Student: A glutamate on one helix of the target meets two arginines and a glutamine from the antibody. The target is a heavy metal-associated domain protein from Amedibacillus dolichus, and the binder is an Fv.

The target sequence is: MKTILHVKGMMCANCERRVAQALKEAVGVLQVEASAAKGQVCVEYDEASINEKQLQAIIEEVGYEVVE

The starting design is: VH: EVQLLESGGGLVQPGGSLRLSCAASGFTIELIALSWVRQAPGKGLEWVSSISQLGTKAYYADSVKGRFTISRDNSKNTLYLQMNSLRAEDTAVYYCARLRAPVKEDKYGKAVWGQGTTVTVSS VL: QAVLTQPASLSASPGASASLTCTLRSGINVGDEQIYWYQQKPGSPPQYLLKYLSDEFKQQGSGVPSRFSGSKDASANAGILLISGLQSEDEADYYCMIQHDRLDVFGGGTKLTVL

Predicted starting complex, target first:
């Protein structure tokens, strides 16, 4: 399963790494690509283990805003 | 009324153990990162431990690593701190907290602190 | 060197402004860090005030008066909590916090006295 999440507050490479690392630490997250320039986080995940609501919550808890 | 309520503090001798509990009410702790922060008498705040929103990762201050264990039980809506090999320098008020407020507080909830529970380690 | 350094105390008059600094250790760029601020009144637990990354990405805690605001001084490598129109109820300890290396780190706190 793949999704693109739109994220505000990523301003630099450090911000990208923090978001990507937090997502990769979750069981069921397979691949993460965070782009501050695009304001996007692309996530490949196993939907039997984790869902998009949980992915959004992880991003918000590390301090960035998931937008709709 | 969103609330965190700590319990389990008390007087213990050096080398002893205590288990702190933090009961949440008015919200569910599922998908929320939670922390323990302590404050020694007359001192500032010291972060002790955090557990990730899925409960799969735990982080500890160097001063407590190997002695303290954070855990959560989502079915009981409760966070725990198991404290072993206690030392005099562990004497503090222990707060349970959600430290970081998400931008969308209406959707993801608010930052909140408990009232604290006092741990005294003394002979 | 401490990760975050705050002055131990600061005094200001009612109605004036107070500027509370939170200086980051050399090697940590303030421009990259979300700076969280907390208030603690005597005998009470801390309360979340606000966070600040930039003017485009910041957040005021629910119920926190607009006279509290965040900023940064890049030349000093510091986060700033500005409290304007000081009131006696603003007398409290103020803590900054960042996430550094997956750990949450607090500054030592500043005791603000309103005289």
């Amino acid at each position: 399963m793949k999704t693109i999440l739109h994220v505000k507050g990523m301003m630099c490479a450090n911000c990208e790494r923090r978001v990507a690392q937090a997502l990769k630490e979750a069981v069921g997250v397979l691949q993460v690509e965070a782009s501050a320039a695009k304001g996007q986080v692309c996530v490949e995940y196993d939907e039997a283990s984790i869902n998009e609501k949980q992915l959004q919550a992880i991003i918000e808890e590390v301090g960035y805003e998931v937008v709709e | 009324e969103v609330q965190l309520l700590e319990s389990g503090g008390g007087l213990v001798q050096p080398g002893g153990s205590l288990r702190l509990s933090c009961a949440a009410s008015g919200f569910t702790i599922e998908l929320i990162a939670l922390s323990w922060v302590r404050q020694a008498p007359g001192k500032g705040l010291e972060w002790v431990s955090s557990i990730s929103q899925l409960g799969t990762k735990a982080y500890y201050a160097d001063s407590v690593k190997g002695r303290f264990t954070i855990s959560r039980d989502n079915s009981k809506n409760t966070l725990y701190l198991q404290m072993n090999s206690l030392r005099a320098e562990d004497t503090a008020v222990y707060y349970c907290a959600r430290l970081r407020a998400p931008v969308k507080e209406d959707k993801y909830g608010k930052a909140v602190w408990g009232q604290g529970t006092t741990v005294t380690v003394s002979s | 060197q401490a990760v975050l350094t705050q002055p131990a105390s600061l005094s200001a008059s009612p109605g004036a402004s107070a500027s509370l600094t939170c200086t980051l250790r050399s090697g940590i760029n303030v421009g990259d860090e979300q700076i969280y601020w907390y208030q603690q009144k005597p005998g009470s637990p801390p309360q979340y005030l606000l966070k600040y990354l930039s003017d485009e990405f910041k957040q005021q805690g629910s119920g926190v008066p607009s006279r509290f605001s965040g900023s940064k001084d890049a030349s000093a490598n510091a986060g700033i909590l500005l409290i304007s129109g000081l009131q006696s109820e603003d007398e409290a300890d103020y803590y900054c916090m960042i996430q550094h290396d997956r750990l949450d780190v607090f500054g030592g706190g500043t005791k603000l006295t309103v005289l």

How should I read this interface?

Tutor: That glutamate is target E61. The site also includes target R18 and E25 in a helix, and loop residues such as target G9, M11 and G63 through E65. Antibody residues are marked heavy or light, and numbering runs sequentially along each chain. Every structure and binding effect here is computed, and none has been checked by experiment. Each round is compared with the parent, the best design up to that point.

Student: What does heavy S52N do in CDR-H2?

Tutor: It is predicted to be helpful. Serine has no lasting contact with the target, whereas asparagine hydrogen-bonds to target E25, probably because its amide reaches farther. Heavy A33 also comes to rest against target E61. This variant becomes the parent.

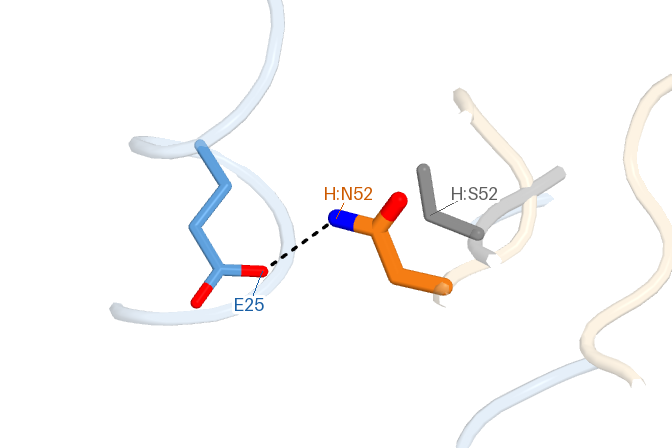
Heavy S52N is shown near target E25, with the old side chain gray, the new one orange and the target's residues blue. In every panel, a dashed line is a polar contact in that particular model; the text goes by what most predictions agree on, which may be fewer bonds.

Student: And light L53W, in CDR-L2?

Tutor: Predicted affinity decreases sharply. Leucine lies against target G9 and M11, but with tryptophan the complex has no reliable modeled arrangement, so there are no new contacts to read. The double ring may simply be too bulky for this spot. Leucine stays.

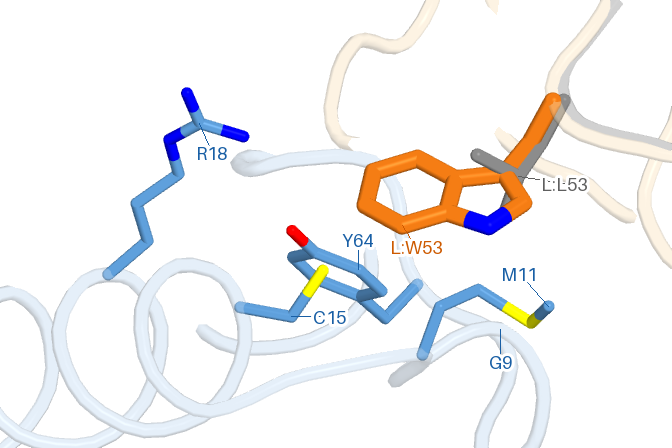
Light L53W is laid onto the parent's pose, beside target G9, M11, C15, R18 and Y64.

Student: What about changing both third CDRs, with heavy V103M + light Q99L?

Tutor: The pair is computed to be favorable. Methionine keeps valine's backbone hydrogen bond to target E60 and its packing against target E65. Light Q99 only grazes target R18, while leucine packs against target R18 and V62 and makes a backbone hydrogen bond to that arginine. Elsewhere, heavy R100 gains a hydrogen bond to the backbone of target E61, though three others disappear, including that of heavy N52. Leucine's nonpolar contacts are a plausible cause, but this round cannot separate the substitutions. Both carry forward.

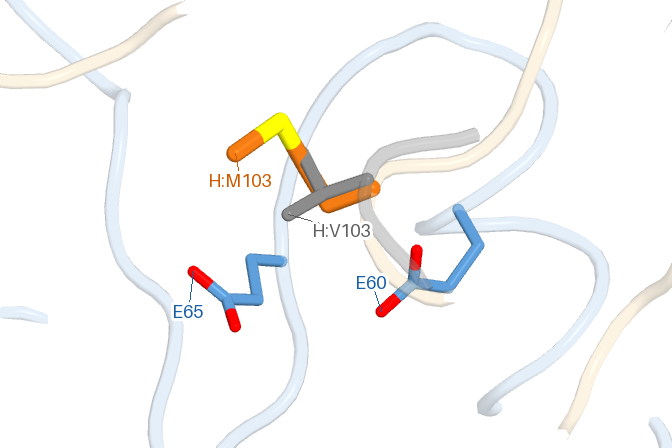
Heavy V103M is shown with target E60 and E65.

Student: How does heavy I32N fare in CDR-H1?

Tutor: Predicted affinity increases, and it joins the parent. Both side chains merely brush target E61, so direct contact does not explain the gain. Heavy L54 now meets target I50, and heavy K104 adds a backbone hydrogen bond to target E60, suggesting an indirect effect on how the loops sit.

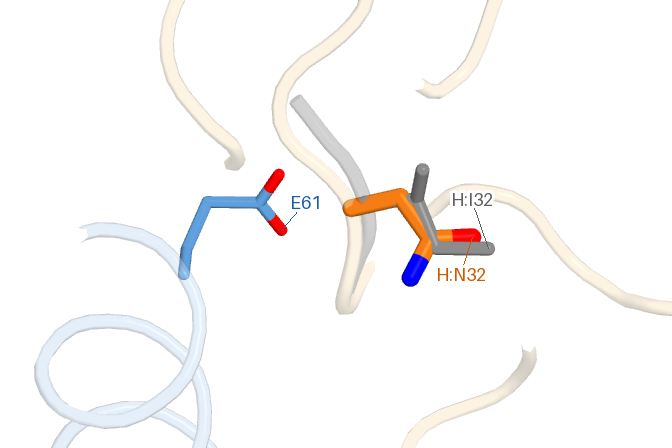
Heavy I32N appears beside target E61.

Student: Suppose CDR-H2 takes heavy K57S + heavy Y59P?

Tutor: That is predicted to be harmless, but no improvement. Proline gives up tyrosine's hydrogen bond and packing with target E25. Serine keeps lysine's contact with that glutamate and adds a hydrogen bond, so one hydroxyl may stand in for another. The parent is unchanged.

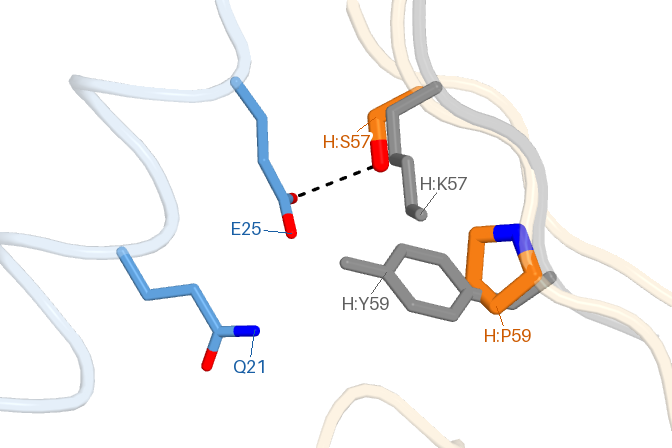
Heavy K57S + heavy Y59P is shown with target Q21 and E25.

Student: What happens with light L53F + light R102Y?

Tutor: Together they are computed to be unfavorable, and neither is kept. Phenylalanine holds on to target M11 but loses target G9. In CDR-L3, arginine packs against target Q21 and A22 and forms a salt bridge with target E25; tyrosine instead lies against target R18 and Q21, while light L99 stops packing against target R18. Losing the charge pair could matter, as could the poorer fit at the loop.

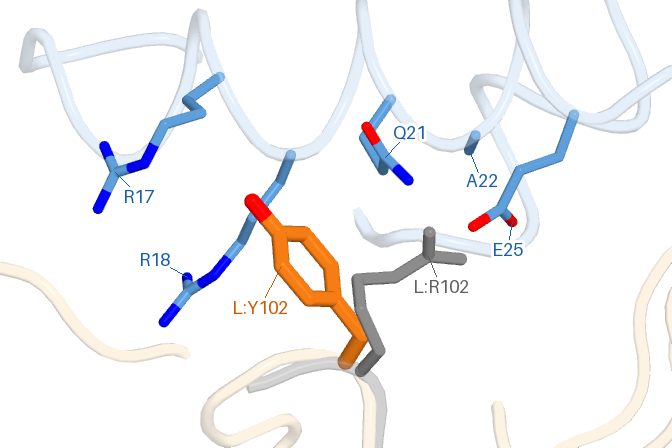
Light R102Y is shown among target R17, R18, Q21, A22 and E25.

Student: And light L99V, in CDR-L3?

Tutor: It is predicted to be very harmful. Valine hardly reaches target R18, and both the backbone hydrogen bond and the contact with target V62 vanish. Heavy R100 also loses its bond to the backbone of target E61. Being nonpolar is evidently not enough: valine is shorter and branches closer to the backbone, so leucine's reach and shape probably count. The parent keeps leucine.

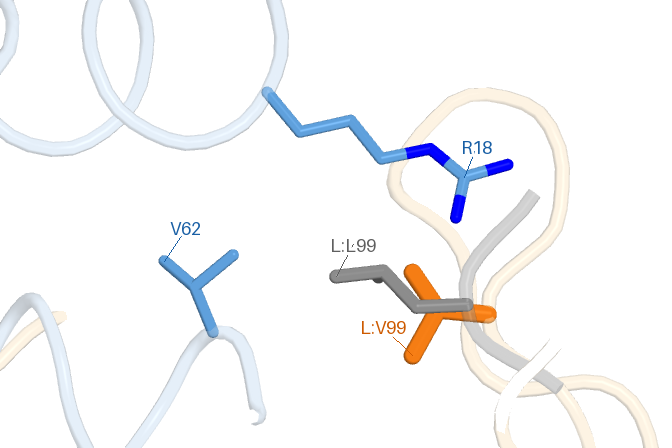
Light L99V is drawn with target R18 and V62.

Student: What comes of heavy L31E + light L53F?

Tutor: Predicted affinity decreases greatly, so the pair is dropped. In CDR-H1, leucine covers target K53, Q54 and A57, while glutamate offers only a salt bridge to that lysine. Phenylalanine again misses target G9, and heavy A33 and heavy R98 lose their polar links to target E61. An exposed charge pair may be poor compensation for packing along a helix, though either substitution could be responsible.

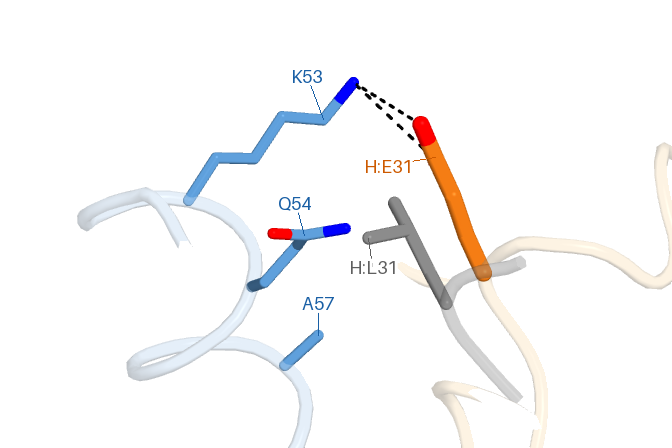
Heavy L31E is shown with target K53, Q54 and A57.

Student: Light K51 is in the framework. What does light K51N do?

Tutor: It is computed to be strongly unfavorable. Lysine only skims target G63 and asparagine makes no stable contact, a difference too small to explain the result. Heavy R100 gains a salt bridge to target E61, but heavy A33, L54 and Y59 each lose a contact. Perhaps the lysine helps position the binding loops. It stays.

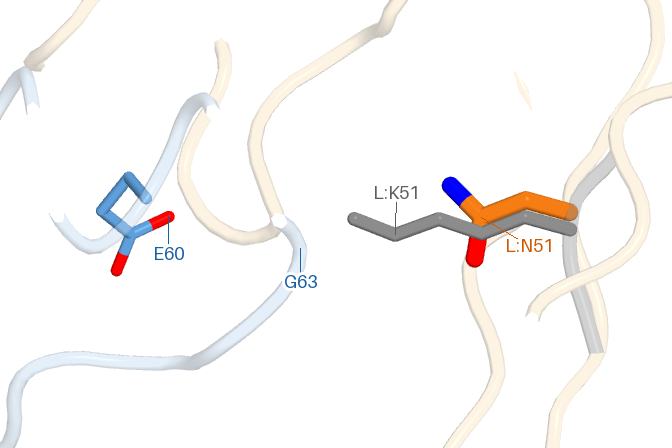
Light K51N appears with target E60 and G63.

Student: How about light F57H, in CDR-L2?

Tutor: Predicted affinity is about the same. Phenylalanine spreads across target K8, G9, Y64 and E65. Histidine keeps all but the lysine and adds a hydrogen bond to the backbone of target G63, while heavy A33 loses its bond to target E61. The gains and losses seem to balance, and the parent stands.

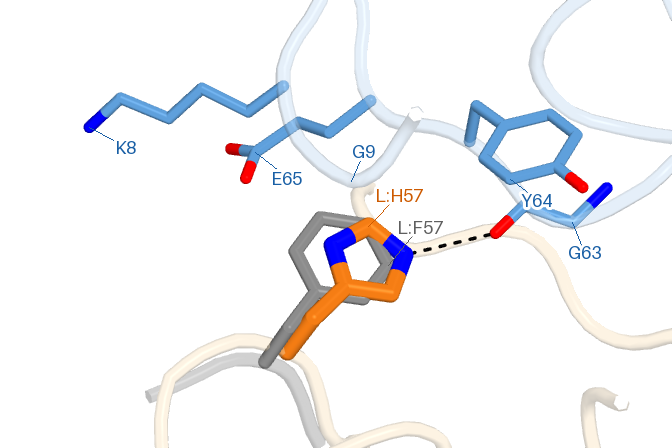
Light F57H is shown with target K8, G9, G63, Y64 and E65.

Student: And light F57L at the same position?

Tutor: This is computed to be neutral and is not adopted. Leucine retains target K8, Y64 and E65, letting go of target G9. Elsewhere, heavy K107 gains a salt bridge to target E68 as heavy K104 and light L99 lose contacts. The patch apparently does not require an aromatic ring.

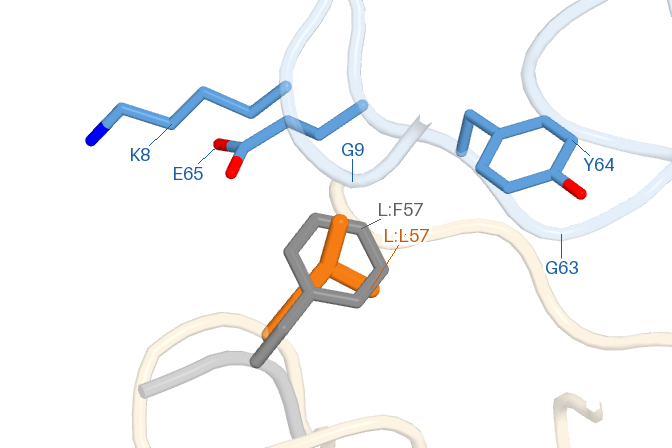
Light F57L is drawn beside target K8, G9, G63, Y64 and E65.

Student: What does heavy R98F + light F57M give?

Tutor: The combination is predicted to be harmless, without displacing the parent. Flexible methionine touches the same target residues as light F57. In CDR-H3, the new phenylalanine has no consistent contact, so arginine's salt bridge to target E61 is gone. That bridge seems dispensable here, perhaps because heavy R100 now packs against target E61 and heavy K104 pairs with target E65.

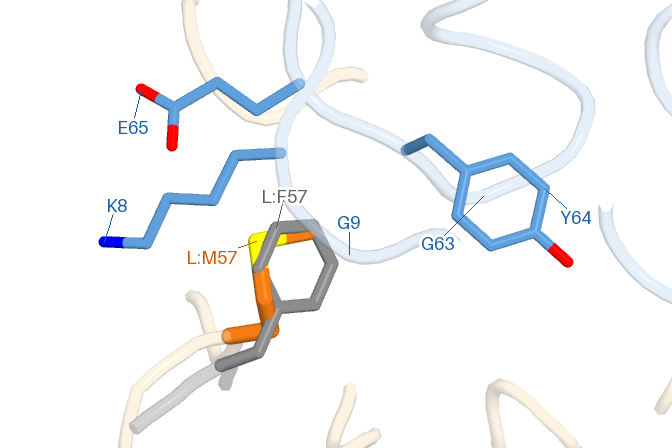
Light F57M appears with target K8, G9, G63, Y64 and E65.

Student: What about heavy A33Y, in CDR-H1?

Tutor: It leaves predicted affinity essentially level. Tyrosine packs against target E61 and makes the same backbone hydrogen bond as alanine, a bond that needs no particular side chain. Heavy N52 gains a bond to the backbone of target E25, while light L99 loses target V62. There seems to be room for the ring but no net reward, so alanine remains.

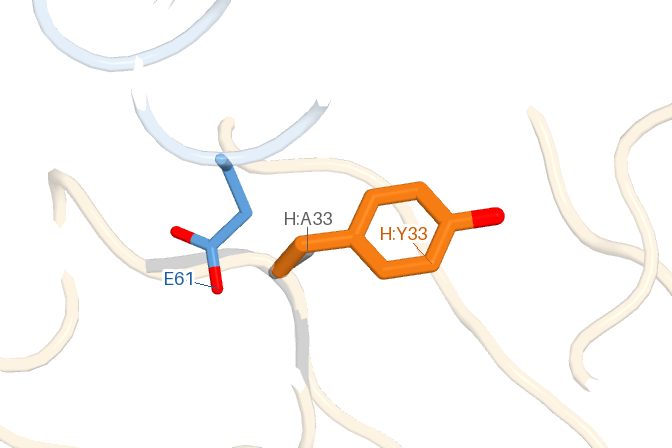
Heavy A33Y is shown next to target E61.

Student: And heavy R98Y + heavy R100K, both in CDR-H3?

Tutor: They are predicted to be harmful and are set aside. Tyrosine scarcely touches target E61. Lysine takes over the salt bridge, but the hydrogen bond from heavy R100 to that glutamate's backbone is lost, as are the backbone bonds of heavy A33 and light L99. Since the earlier replacement of heavy R98 is tolerated, heavy R100 may matter more, with lysine unable to copy its hydrogen bonding. No variant tests that alone.

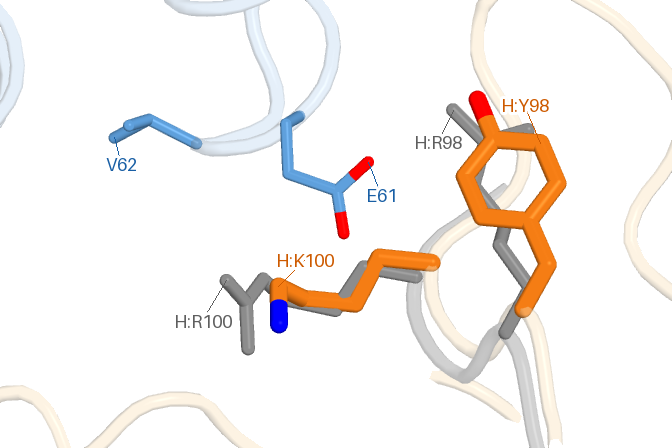
Heavy R98Y + heavy R100K is shown with target E61 and V62.

Student: How does heavy Q53H + light Y36A turn out?

Tutor: Predicted affinity decreases steeply, and the parent holds. In CDR-H2, glutamine touches only target I58, whereas histidine packs against target Q54, A57, I58 and E61 and hydrogen-bonds to the glutamate. In CDR-L1, alanine loses tyrosine's faint contact with target V62 and G63. Heavy L31, L54 and T56 each lose a contact too. Histidine may displace its neighbors, or the tyrosine may support the antibody's own structure. More contacts at one position do not guarantee a better interface.

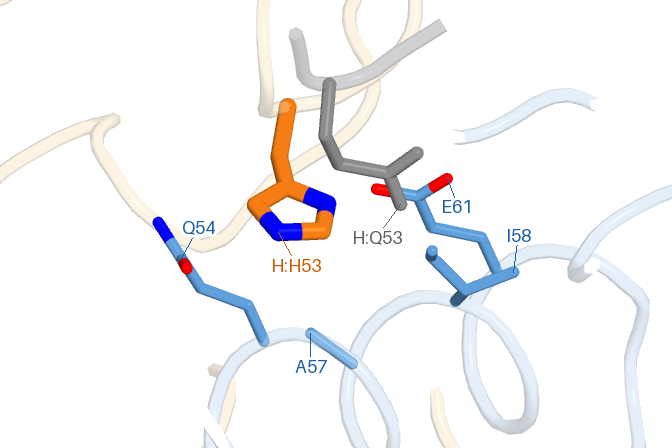
Heavy Q53H is shown with target Q54, A57, I58 and E61.

Student: Which design comes out best overall?

Tutor: The one carrying heavy I32N + heavy S52N + heavy V103M + light Q99L. Its predicted binding is far better than that of the start, and its interface is modeled with confidence.

Its sequence is: VH: EVQLLESGGGLVQPGGSLRLSCAASGFTIELNALSWVRQAPGKGLEWVSSINQLGTKAYYADSVKGRFTISRDNSKNTLYLQMNSLRAEDTAVYYCARLRAPMKEDKYGKAVWGQGTTVTVSS VL: QAVLTQPASLSASPGASASLTCTLRSGINVGDEQIYWYQQKPGSPPQYLLKYLSDEFKQQGSGVPSRFSGSKDASANAGILLISGLQSEDEADYYCMILHDRLDVFGGGTKLTVL

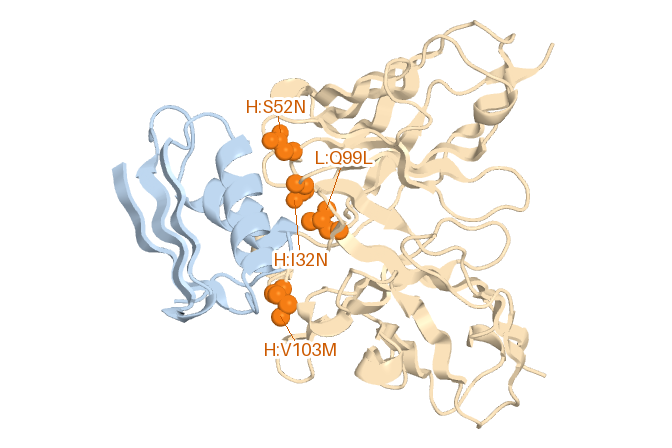
The whole final complex has the target pale blue, the binder pale orange and the side chains that differ from the start as orange spheres.

Student: So what does this target want from a binder?

Tutor: The predictions favor well-fitted, medium-sized nonpolar side chains: leucine at light 99 against target R18 and V62, at light 53 against target G9 and M11, and probably at heavy 31 along the helix. Around these, they favor hydrogen-bond donors and positive charges facing the glutamates, notably heavy R100 at target E61 and light R102 at target E25, although that evidence comes from paired substitutions. Asparagine is preferred at heavy 32 and 52, despite making little direct contact in the final model.

Light 57 accepts several side chains that cover its patch, and heavy 33 tolerates a ring. The computed results argue against tryptophan at light 53, valine at light 99, asparagine at light 51, and trading established packing for a lone salt bridge. Even a residue that hardly meets the target may be costly to replace.